Adenosylcobinamide kinase from Bacillota presents a binder with a mixed chemical problem. At the site considered here, aromatic and aliphatic side chains lie close to charged residues and to glycine-containing loops with exposed backbone groups. A partner has to cover the nonpolar surface without stripping water from polar groups that it cannot pair with.

The target sequence was: MDLIIGGAYQGKLDYARERFHLEAEDLAFYENGYDTTRRCLCYLEQAVYDAVAAGRPFELPPLRADAVVICTDVSCGVVPMERVQRLWREEVGRTVCALARRADSVTRVFCGLSLRLK

The starting design, a 69-residue minibinder, was: SKLAKALRNLAGIYELAANGQLNDQQKAILIVELTLLEREVQAGKFGFSRRETRIAVRMIRRVIRELAQ

Predicted complex (target, then binder):
């Protein structure tokens, strides 16, 4: 499994598509769940938000061995104002850490540029 | 090239800001992100030459100014 992280508008999806040769049918976007038969789970923080906003525990979806996971690092920036936003940032942070421990690679995308962290 | 990718992404952020497509929280987050990017580029993290560094930093600062308006 390969993990791609970075801030909003940093070009994470374009990076992942080029690096892993992903076509549109390889991409799963969050729409009340993921199609986990697809290789690339896009913007995992949206699934975390849905769970936190609903007061539900977030559970990682099943991942393929060759999965590519794209997650926005929402921990960067200013102090959160609302409870849901604070809980969301905390839960995304825990999720990213858990994924990074099991990932074969972790790459930070920063304004179209990449830094291999693992 | 790495520089071309960075300039393209920066131009995209600039256009979003100039077209009023970012709220104040999104702008604040992006200013923090781009300030960090400037430091990492100047630190040589992306292997830019001195000339490439000057070009990238100039564009980063231009985008930050647009976001801060």
């Amino acid at each position: 499994m390969d993990l791609i992280i970075g801030g909003a508008y940093q070009g994470k999806l374009d990076y992942a598509r080029e690096r892993f040769h992903l076509e549109a049918e390889d991409l799963a976007f969050y729409e009340n769940g993921y199609d986990t038969t697809r290789r690339c789970l896009c913007y995992l923080e949206q699934a975390v938000y849905d769970a936190v906003a609903a007061g539900r525990p977030f559970e990682l979806p099943p991942l393929r061995a060759d999965a590519v996971v794209i997650c926005t690092d929402v921990s960067c920036g200013v102090v959160p104002m609302e409870r849901v936003q604070r809980l969301w940032r905390e839960e995304v942070g825990r999720t990213v850490c858990a994924l990074a421990r099991r990932a074969d690679s972790v790459t930070r995308v920063f304004c179209g540029l990449s830094l291999r962290l693992k | 090239s790495k520089l071309a990718k960075a300039l393209r992404n920066l131009a995209g952020i600039y256009e979003l800001a100039a077209n009023g497509q970012l709220n104040d929280q999104q702008k604040a987050i992006l200013i923090v992100e781009l300030t960090l990017l400037e430091r990492e580029v100047q630190a040589g993290k992306f292997g830019f030459s001195r000339r490439e560094t000057r070009i990238a930093v100039r564009m980063i600062r231009r985008v930050i100014r647009e976001l801060a308006q």

Nothing was measured in the laboratory: all structures and effects on binding are a model's predictions. Each step made one mutation in the parent, the best design up to that point.

## Step 1: Leucine to phenylalanine at 37

Leu37→Phe, in the binder's second helix, was predicted to bind far better than the start. Leucine had rested against target Phe110 and Cys111; the ring kept both and also reached Leu113, probably filling this nonpolar patch more completely. Elsewhere, binder Glu33 gained a hydrogen bond to the backbone of target Gly7 and binder Ile29 met target Cys76, while binder Gln26 lost its hydrogen bond to target Tyr9. This variant became the parent.

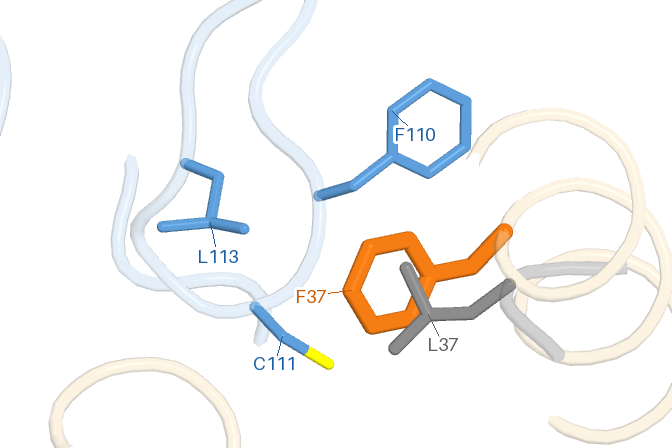
Leu37→Phe, with the old side chain in gray, the new one in orange, and target Phe110, Cys111 and Leu113 in blue. Here and below, any dashes link polar atoms that lie close in one sampled model; only those that persist from model to model count as bonds in the text.

## Step 2: A hydroxyl at 37

Phe37→Tyr scored far below the parent. Phenylalanine had engaged target Phe110, Cys111 and Leu113, but the tyrosine variant could not be placed reliably. The added hydroxyl may have found neither room nor a hydrogen-bonding partner there.

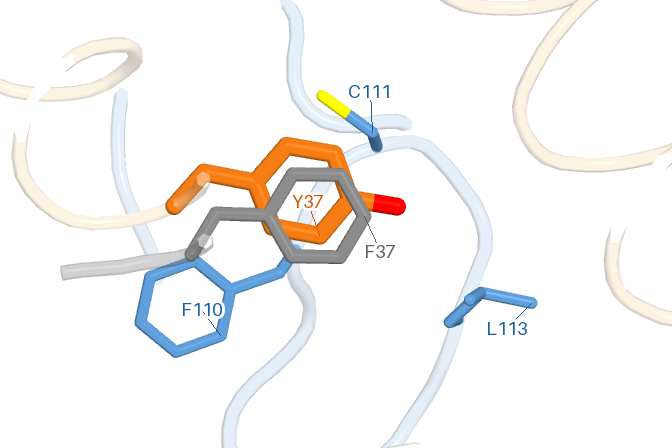
Phe37→Tyr beside target Phe110, Cys111 and Leu113.

## Step 3: A ring at 16

In the first helix, Leu16→Phe was computed to be unfavorable. Both side chains lay against target Tyr9, so the ring won no new partner, and binder Ile29 lost touch with target Cys76. The extra bulk may have shifted how the binder sat.

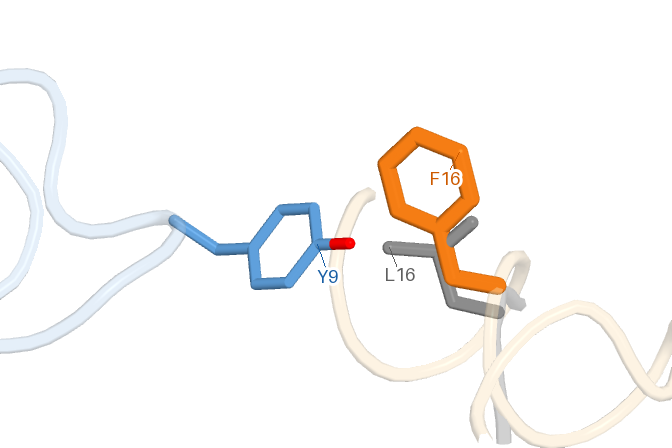
Leu16→Phe next to target Tyr9.

## Step 4: Leucine at 33

Glu33→Leu, in the second helix, was predicted to bind worse. Although near the like charge of target Asp73, glutamate had formed a salt bridge with target Arg108, hydrogen-bonded to the Gly7 backbone, and touched Gln10 and Phe110. Leucine merely leaned on target Gly7 and Cys76, which apparently did not repay the lost polar bonds.

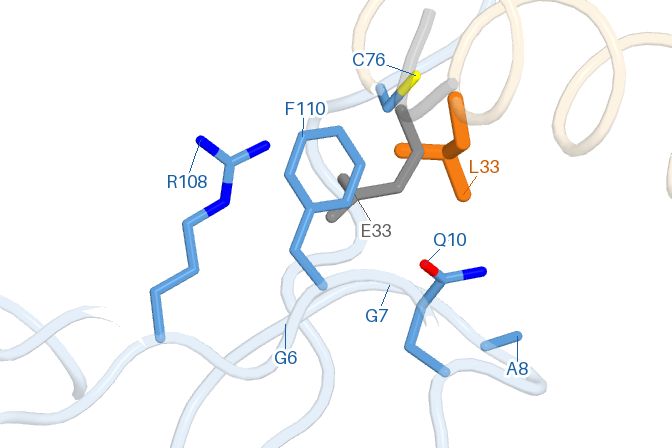
Glu33→Leu among target Gly7, Gln10, Cys76, Arg108 and Phe110.

## Step 5: An amide at 33

Glu33→Gln scored below the parent. Glutamine has nearly the shape of glutamate without its charge, and it replaced the links to target Arg108 and Gly7 with a hydrogen bond to target Gln10. Polarity alone seemed insufficient, although packing lost elsewhere, including binder Ile13 against target Tyr9, may have contributed.

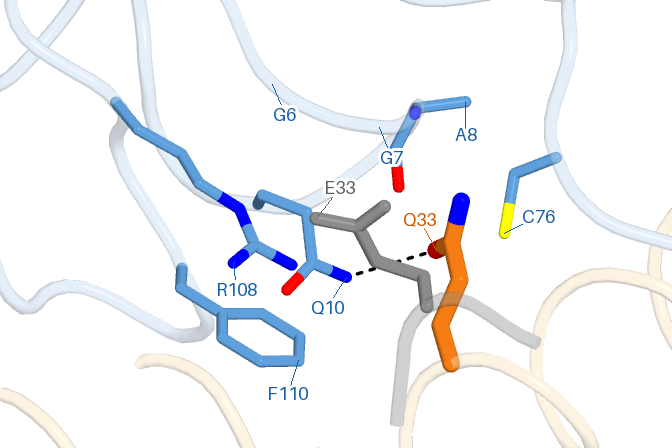
Glu33→Gln with target Gly7, Gln10 and Arg108.

## Step 6: A shorter acid at 33

Glu33→Asp left predicted binding essentially unchanged, and glutamate stayed. Despite being one methylene shorter, aspartate preserved the salt bridge to target Arg108 and the hydrogen bond to the Gly7 backbone. The carboxylate appeared to matter more than the length of its tether.

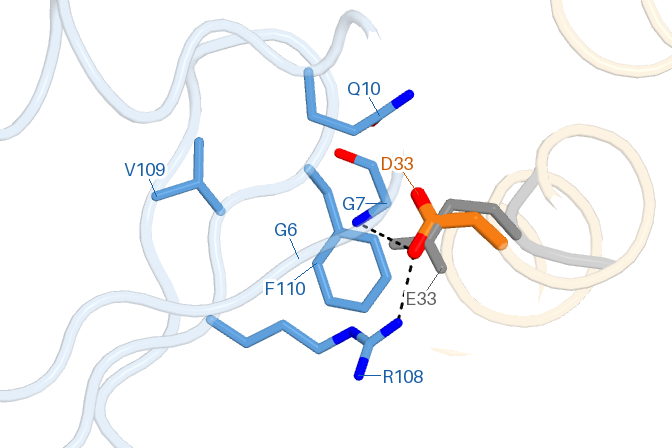
Glu33→Asp near target Gly7, Gln10, Arg108 and Phe110.

## Step 7: A phenol at 33

Glu33→Tyr scored about level with the parent and was not adopted. Tyrosine gave up the bonds to target Arg108 and Gly7, but lay across Gly6, Gly7, Cys76 and Phe110 and hydrogen-bonded to Asp73. One reading fits the whole series: glutamate, aspartate and tyrosine each bonded to a charged target side chain, whereas leucine and glutamine did not.

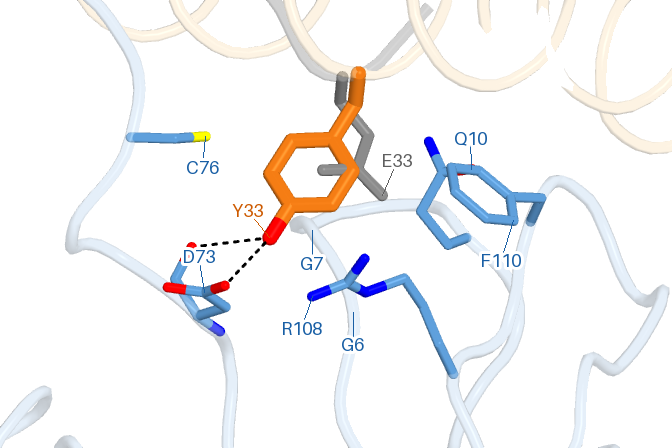
Glu33→Tyr amid target Gly6, Gly7, Asp73, Cys76, Arg108 and Phe110.

## Step 8: Valine at 46

Phe46→Val, in the loop after the second helix, was computed to be strongly unfavorable. The ring had spanned target Phe110, Leu113 and Leu115, and with valine no dependable bound structure emerged. A short, branched side chain presumably could not cover that stretch of strand.

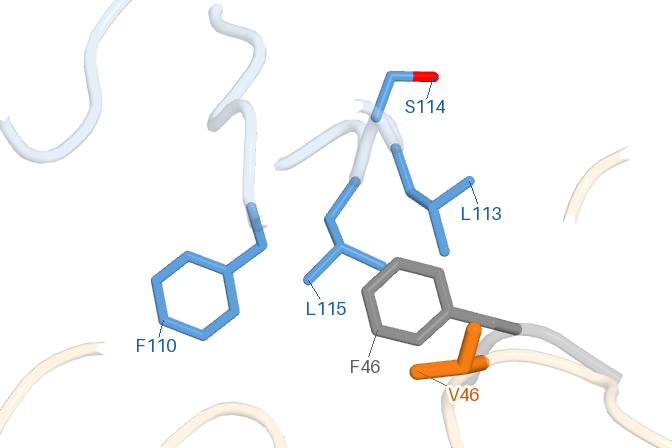
Phe46→Val facing target Phe110, Leu113, Ser114 and Leu115.

## Step 9: Leucine at 46

The Phe46→Leu variant was predicted to bind far worse. Of the ring's partners on the target, leucine retained only Leu113, and binder Asn9 lost its hydrogen bond to the backbone of target Tyr9. Together with valine, this suggested that the position needed the breadth of a ring as well as hydrophobicity.

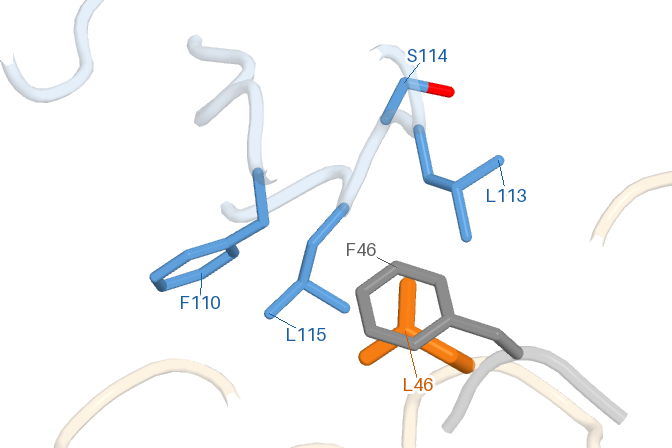
Phe46→Leu alongside target Phe110, Leu113, Ser114 and Leu115.

## Step 10: Arginine at 37

With Phe37→Arg, the design scored far below the parent. The complex was too uncertain for any contacts to be assigned. A charge is costly to bury, so, like tyrosine's hydroxyl, it probably suited phenylalanine's place against target Phe110, Cys111 and Leu113 poorly.

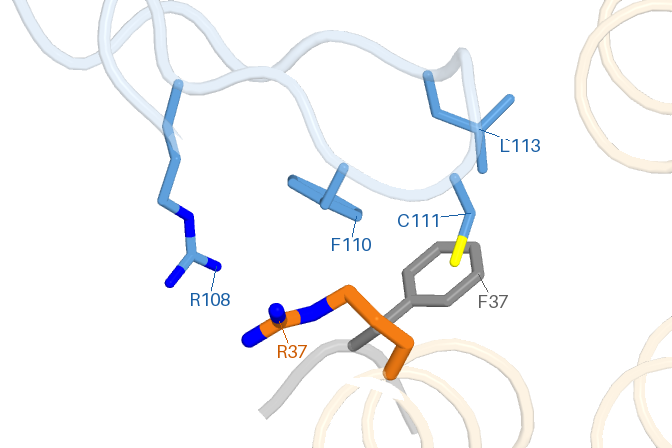
Phe37→Arg with target Arg108, Phe110, Cys111 and Leu113.

## Step 11: Lysine at 30

Leu30→Lys, in the second helix, was computed to be highly unfavorable. Lysine traded leucine's contact with target Tyr9 for a hydrogen bond to the backbone of target Ala8. Binder Ile13 and Leu22 also left Tyr9, and binder Asn9 switched its hydrogen bond from that residue's backbone to that of target Cys111. The charge seemed to disrupt a whole nonpolar cluster around the tyrosine.

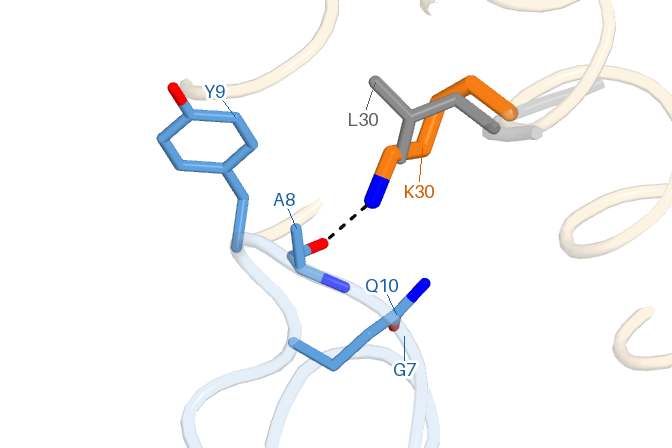
Leu30→Lys beside target Gly7, Ala8, Tyr9 and Gln10.

## Step 12: An indole at 46

Phe46→Trp was predicted to bind worse. Tryptophan kept target Phe110, Leu113 and Leu115 and added Ser114. Binder Asn9 and Gln26 gained hydrogen bonds, but binder Ala6 parted from target Leu113 and binder Glu33 lost its bond to target Gly7. Accommodating the larger ring may have cost more than it returned.

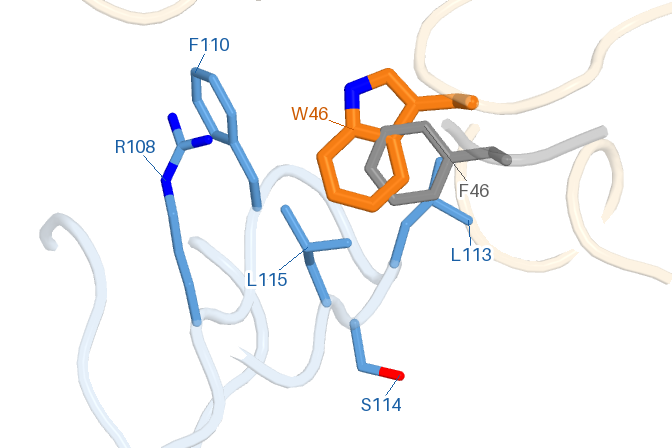
Phe46→Trp near target Phe110, Leu113, Ser114 and Leu115.

## Step 13: Tyrosine at 6

Ala6→Tyr, in the first helix, scored far below the parent. Alanine had sat against target Leu113, and tyrosine touched Cys111 as well, but binder Glu33 came away from target Gly7 and Gln10. The ring plausibly acted as a wedge where a methyl group had allowed close approach.

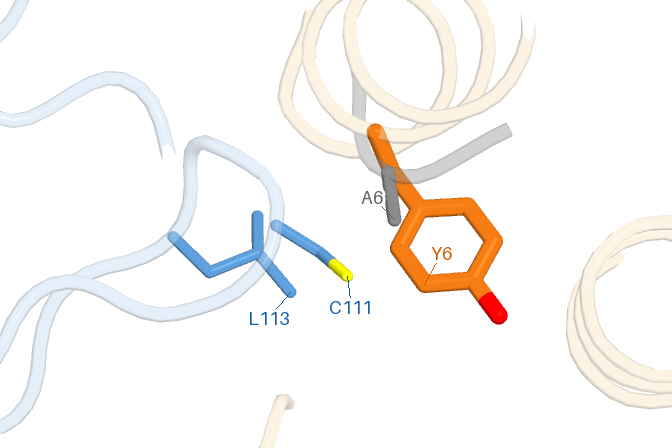
Ala6→Tyr next to target Cys111 and Leu113.

## Step 14: Leucine at 40

Glu40→Leu, in the second helix, was computed to be favorable and was carried forward. Glutamate had touched target Phe110 and Leu115, while leucine touched only Phe110, and some packing was lost elsewhere. The contacts therefore did not explain the gain. A nonpolar side chain may simply have been cheaper to desolvate beside the target's ring.

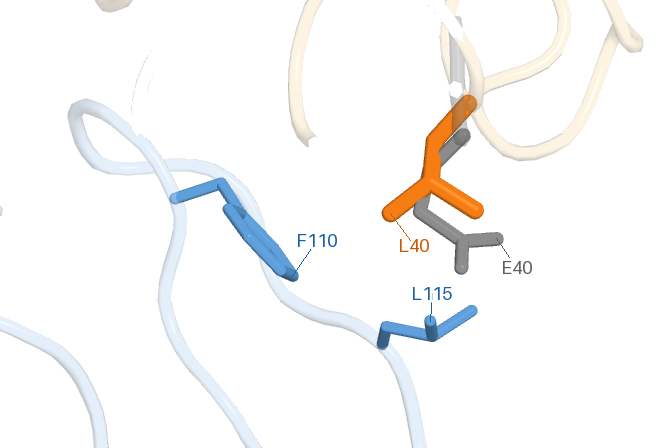
Glu40→Leu with target Phe110 and Leu115.

## Step 15: Valine at 17

Ala17→Val scored about the same as the new parent and was not kept. Neither side chain at this first-helix position made lasting contact with the target, consistent with the neutral result.

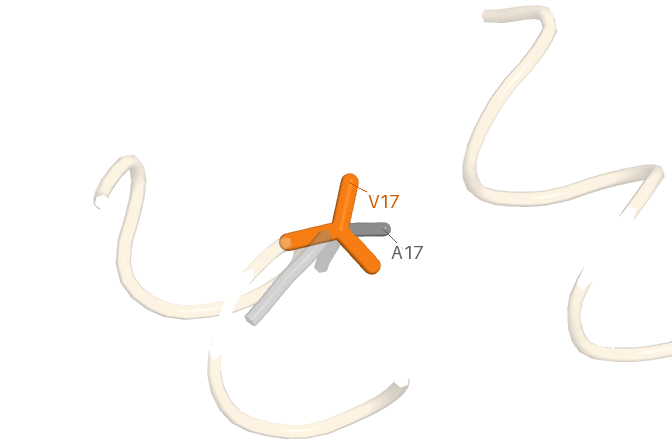
Ala17→Val, with no target residue close enough to be drawn.

## Step 16: An indole at 46 with Leu40 present

In the parent carrying Leu40, Phe46→Trp made no appreciable difference to predicted binding, so phenylalanine remained. Both rings contacted target Phe110 and Leu113. Tryptophan added packing and a backbone hydrogen bond at target Ser114, perhaps offset by binder Phe48 leaving target Leu113. The contrast with step 12 showed that a mutation's computed effect can depend on the surrounding sequence.

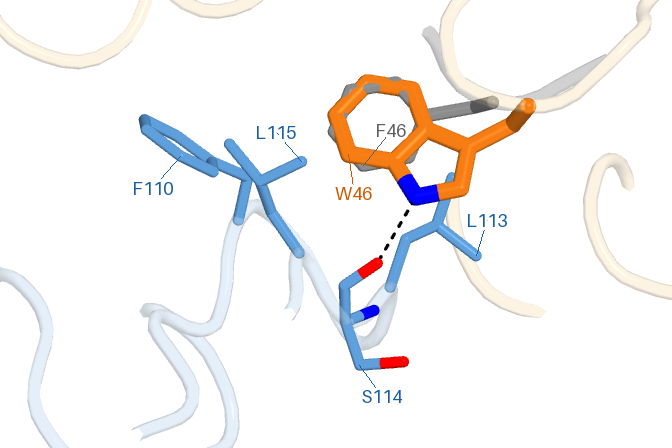
Phe46→Trp beside target Phe110, Leu113, Ser114 and Leu115.

## Step 17: An acid at 29

Ile29→Asp, in the second helix, was predicted to bind better, and the variant became the parent. Isoleucine's contact with target Cys76 had slipped in several earlier variants. Aspartate instead formed a salt bridge with target Arg89 and a hydrogen bond to the Val78 backbone, probably a better match for this polar region. Binder Gln25 also met target Arg89, and binder Lys5 settled against target Gly112 and Leu113.

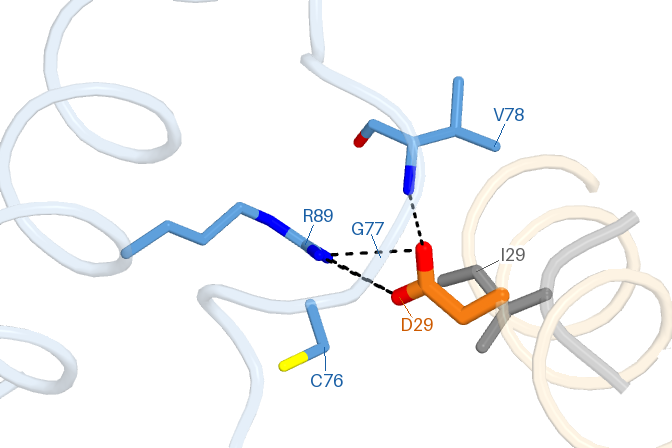
Ile29→Asp among target Cys76, Gly77, Val78 and Arg89.

## Step 18: Valine at 36

Leu36→Val was computed to be roughly neutral, and leucine was retained. Either side chain reached target Phe110 from the second helix, suggesting some latitude in size here.

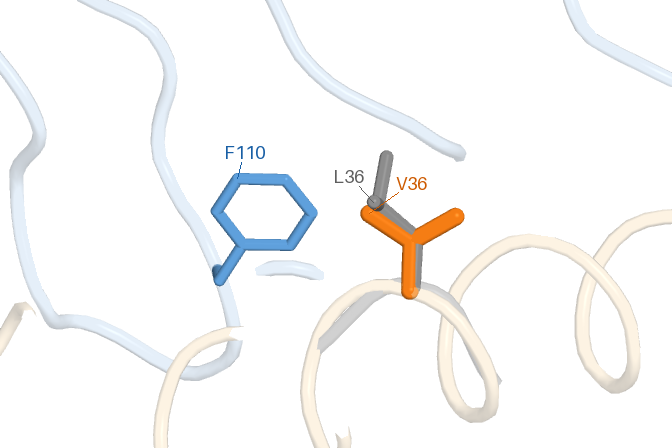
Leu36→Val next to target Phe110.

## Step 19: A ring at 25

Gln25→Phe, early in the second helix, scored on a par with the parent and was set aside. Glutamine had hydrogen-bonded to the backbone of target Val78 and touched Pro80 and Arg89. Phenylalanine lay against target Pro80 and Gln85, apparently an even exchange.

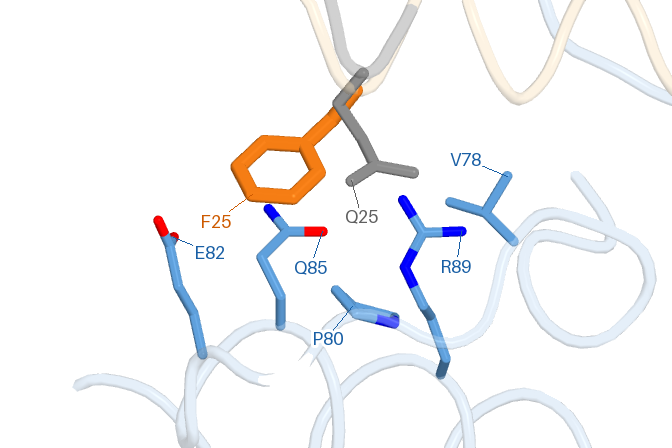
Gln25→Phe near target Val78, Pro80, Gln85 and Arg89.

## The resulting design and the site's preferences

The best design combined Ile29→Asp + Leu37→Phe + Glu40→Leu. It was predicted to bind far better than the start, and its interface was modelled with confidence.

Its sequence was: SKLAKALRNLAGIYELAANGQLNDQQKADLIVELTLFERLVQAGKFGFSRRETRIAVRMIRRVIRELAQ

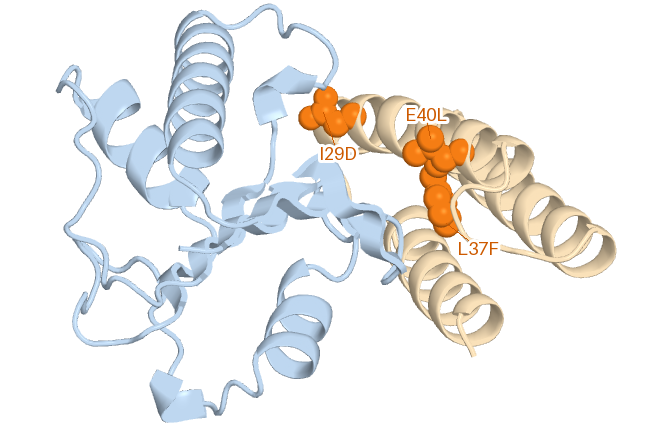
The whole final complex, with the target pale blue, the binder pale orange, and side chains that differ from the start as orange spheres.

The predictions favored nonpolar cover for two parts of the target. Over target Phe110, Cys111 and Leu113, they preferred phenylalanine at binder position 37, an aromatic ring at 46 (phenylalanine most consistently), leucine over glutamate at 40, and a small residue at 6, with leucine or valine acceptable at 36. Around target Tyr9, they favored keeping the aliphatic cluster of binder Ile13, Leu16, Leu22 and Leu30.

At the polar parts of the site, they favored partners for the target's charges: aspartate at binder position 29 for target Arg89, and at binder position 33 either an acid for target Arg108 or tyrosine for target Asp73. The binder substitutions to avoid, by these predictions, were a hydroxyl or positive charge at 37, lysine at 30, a smaller aliphatic residue at 46, a ring at 6 or 16, and leucine or glutamine at 33.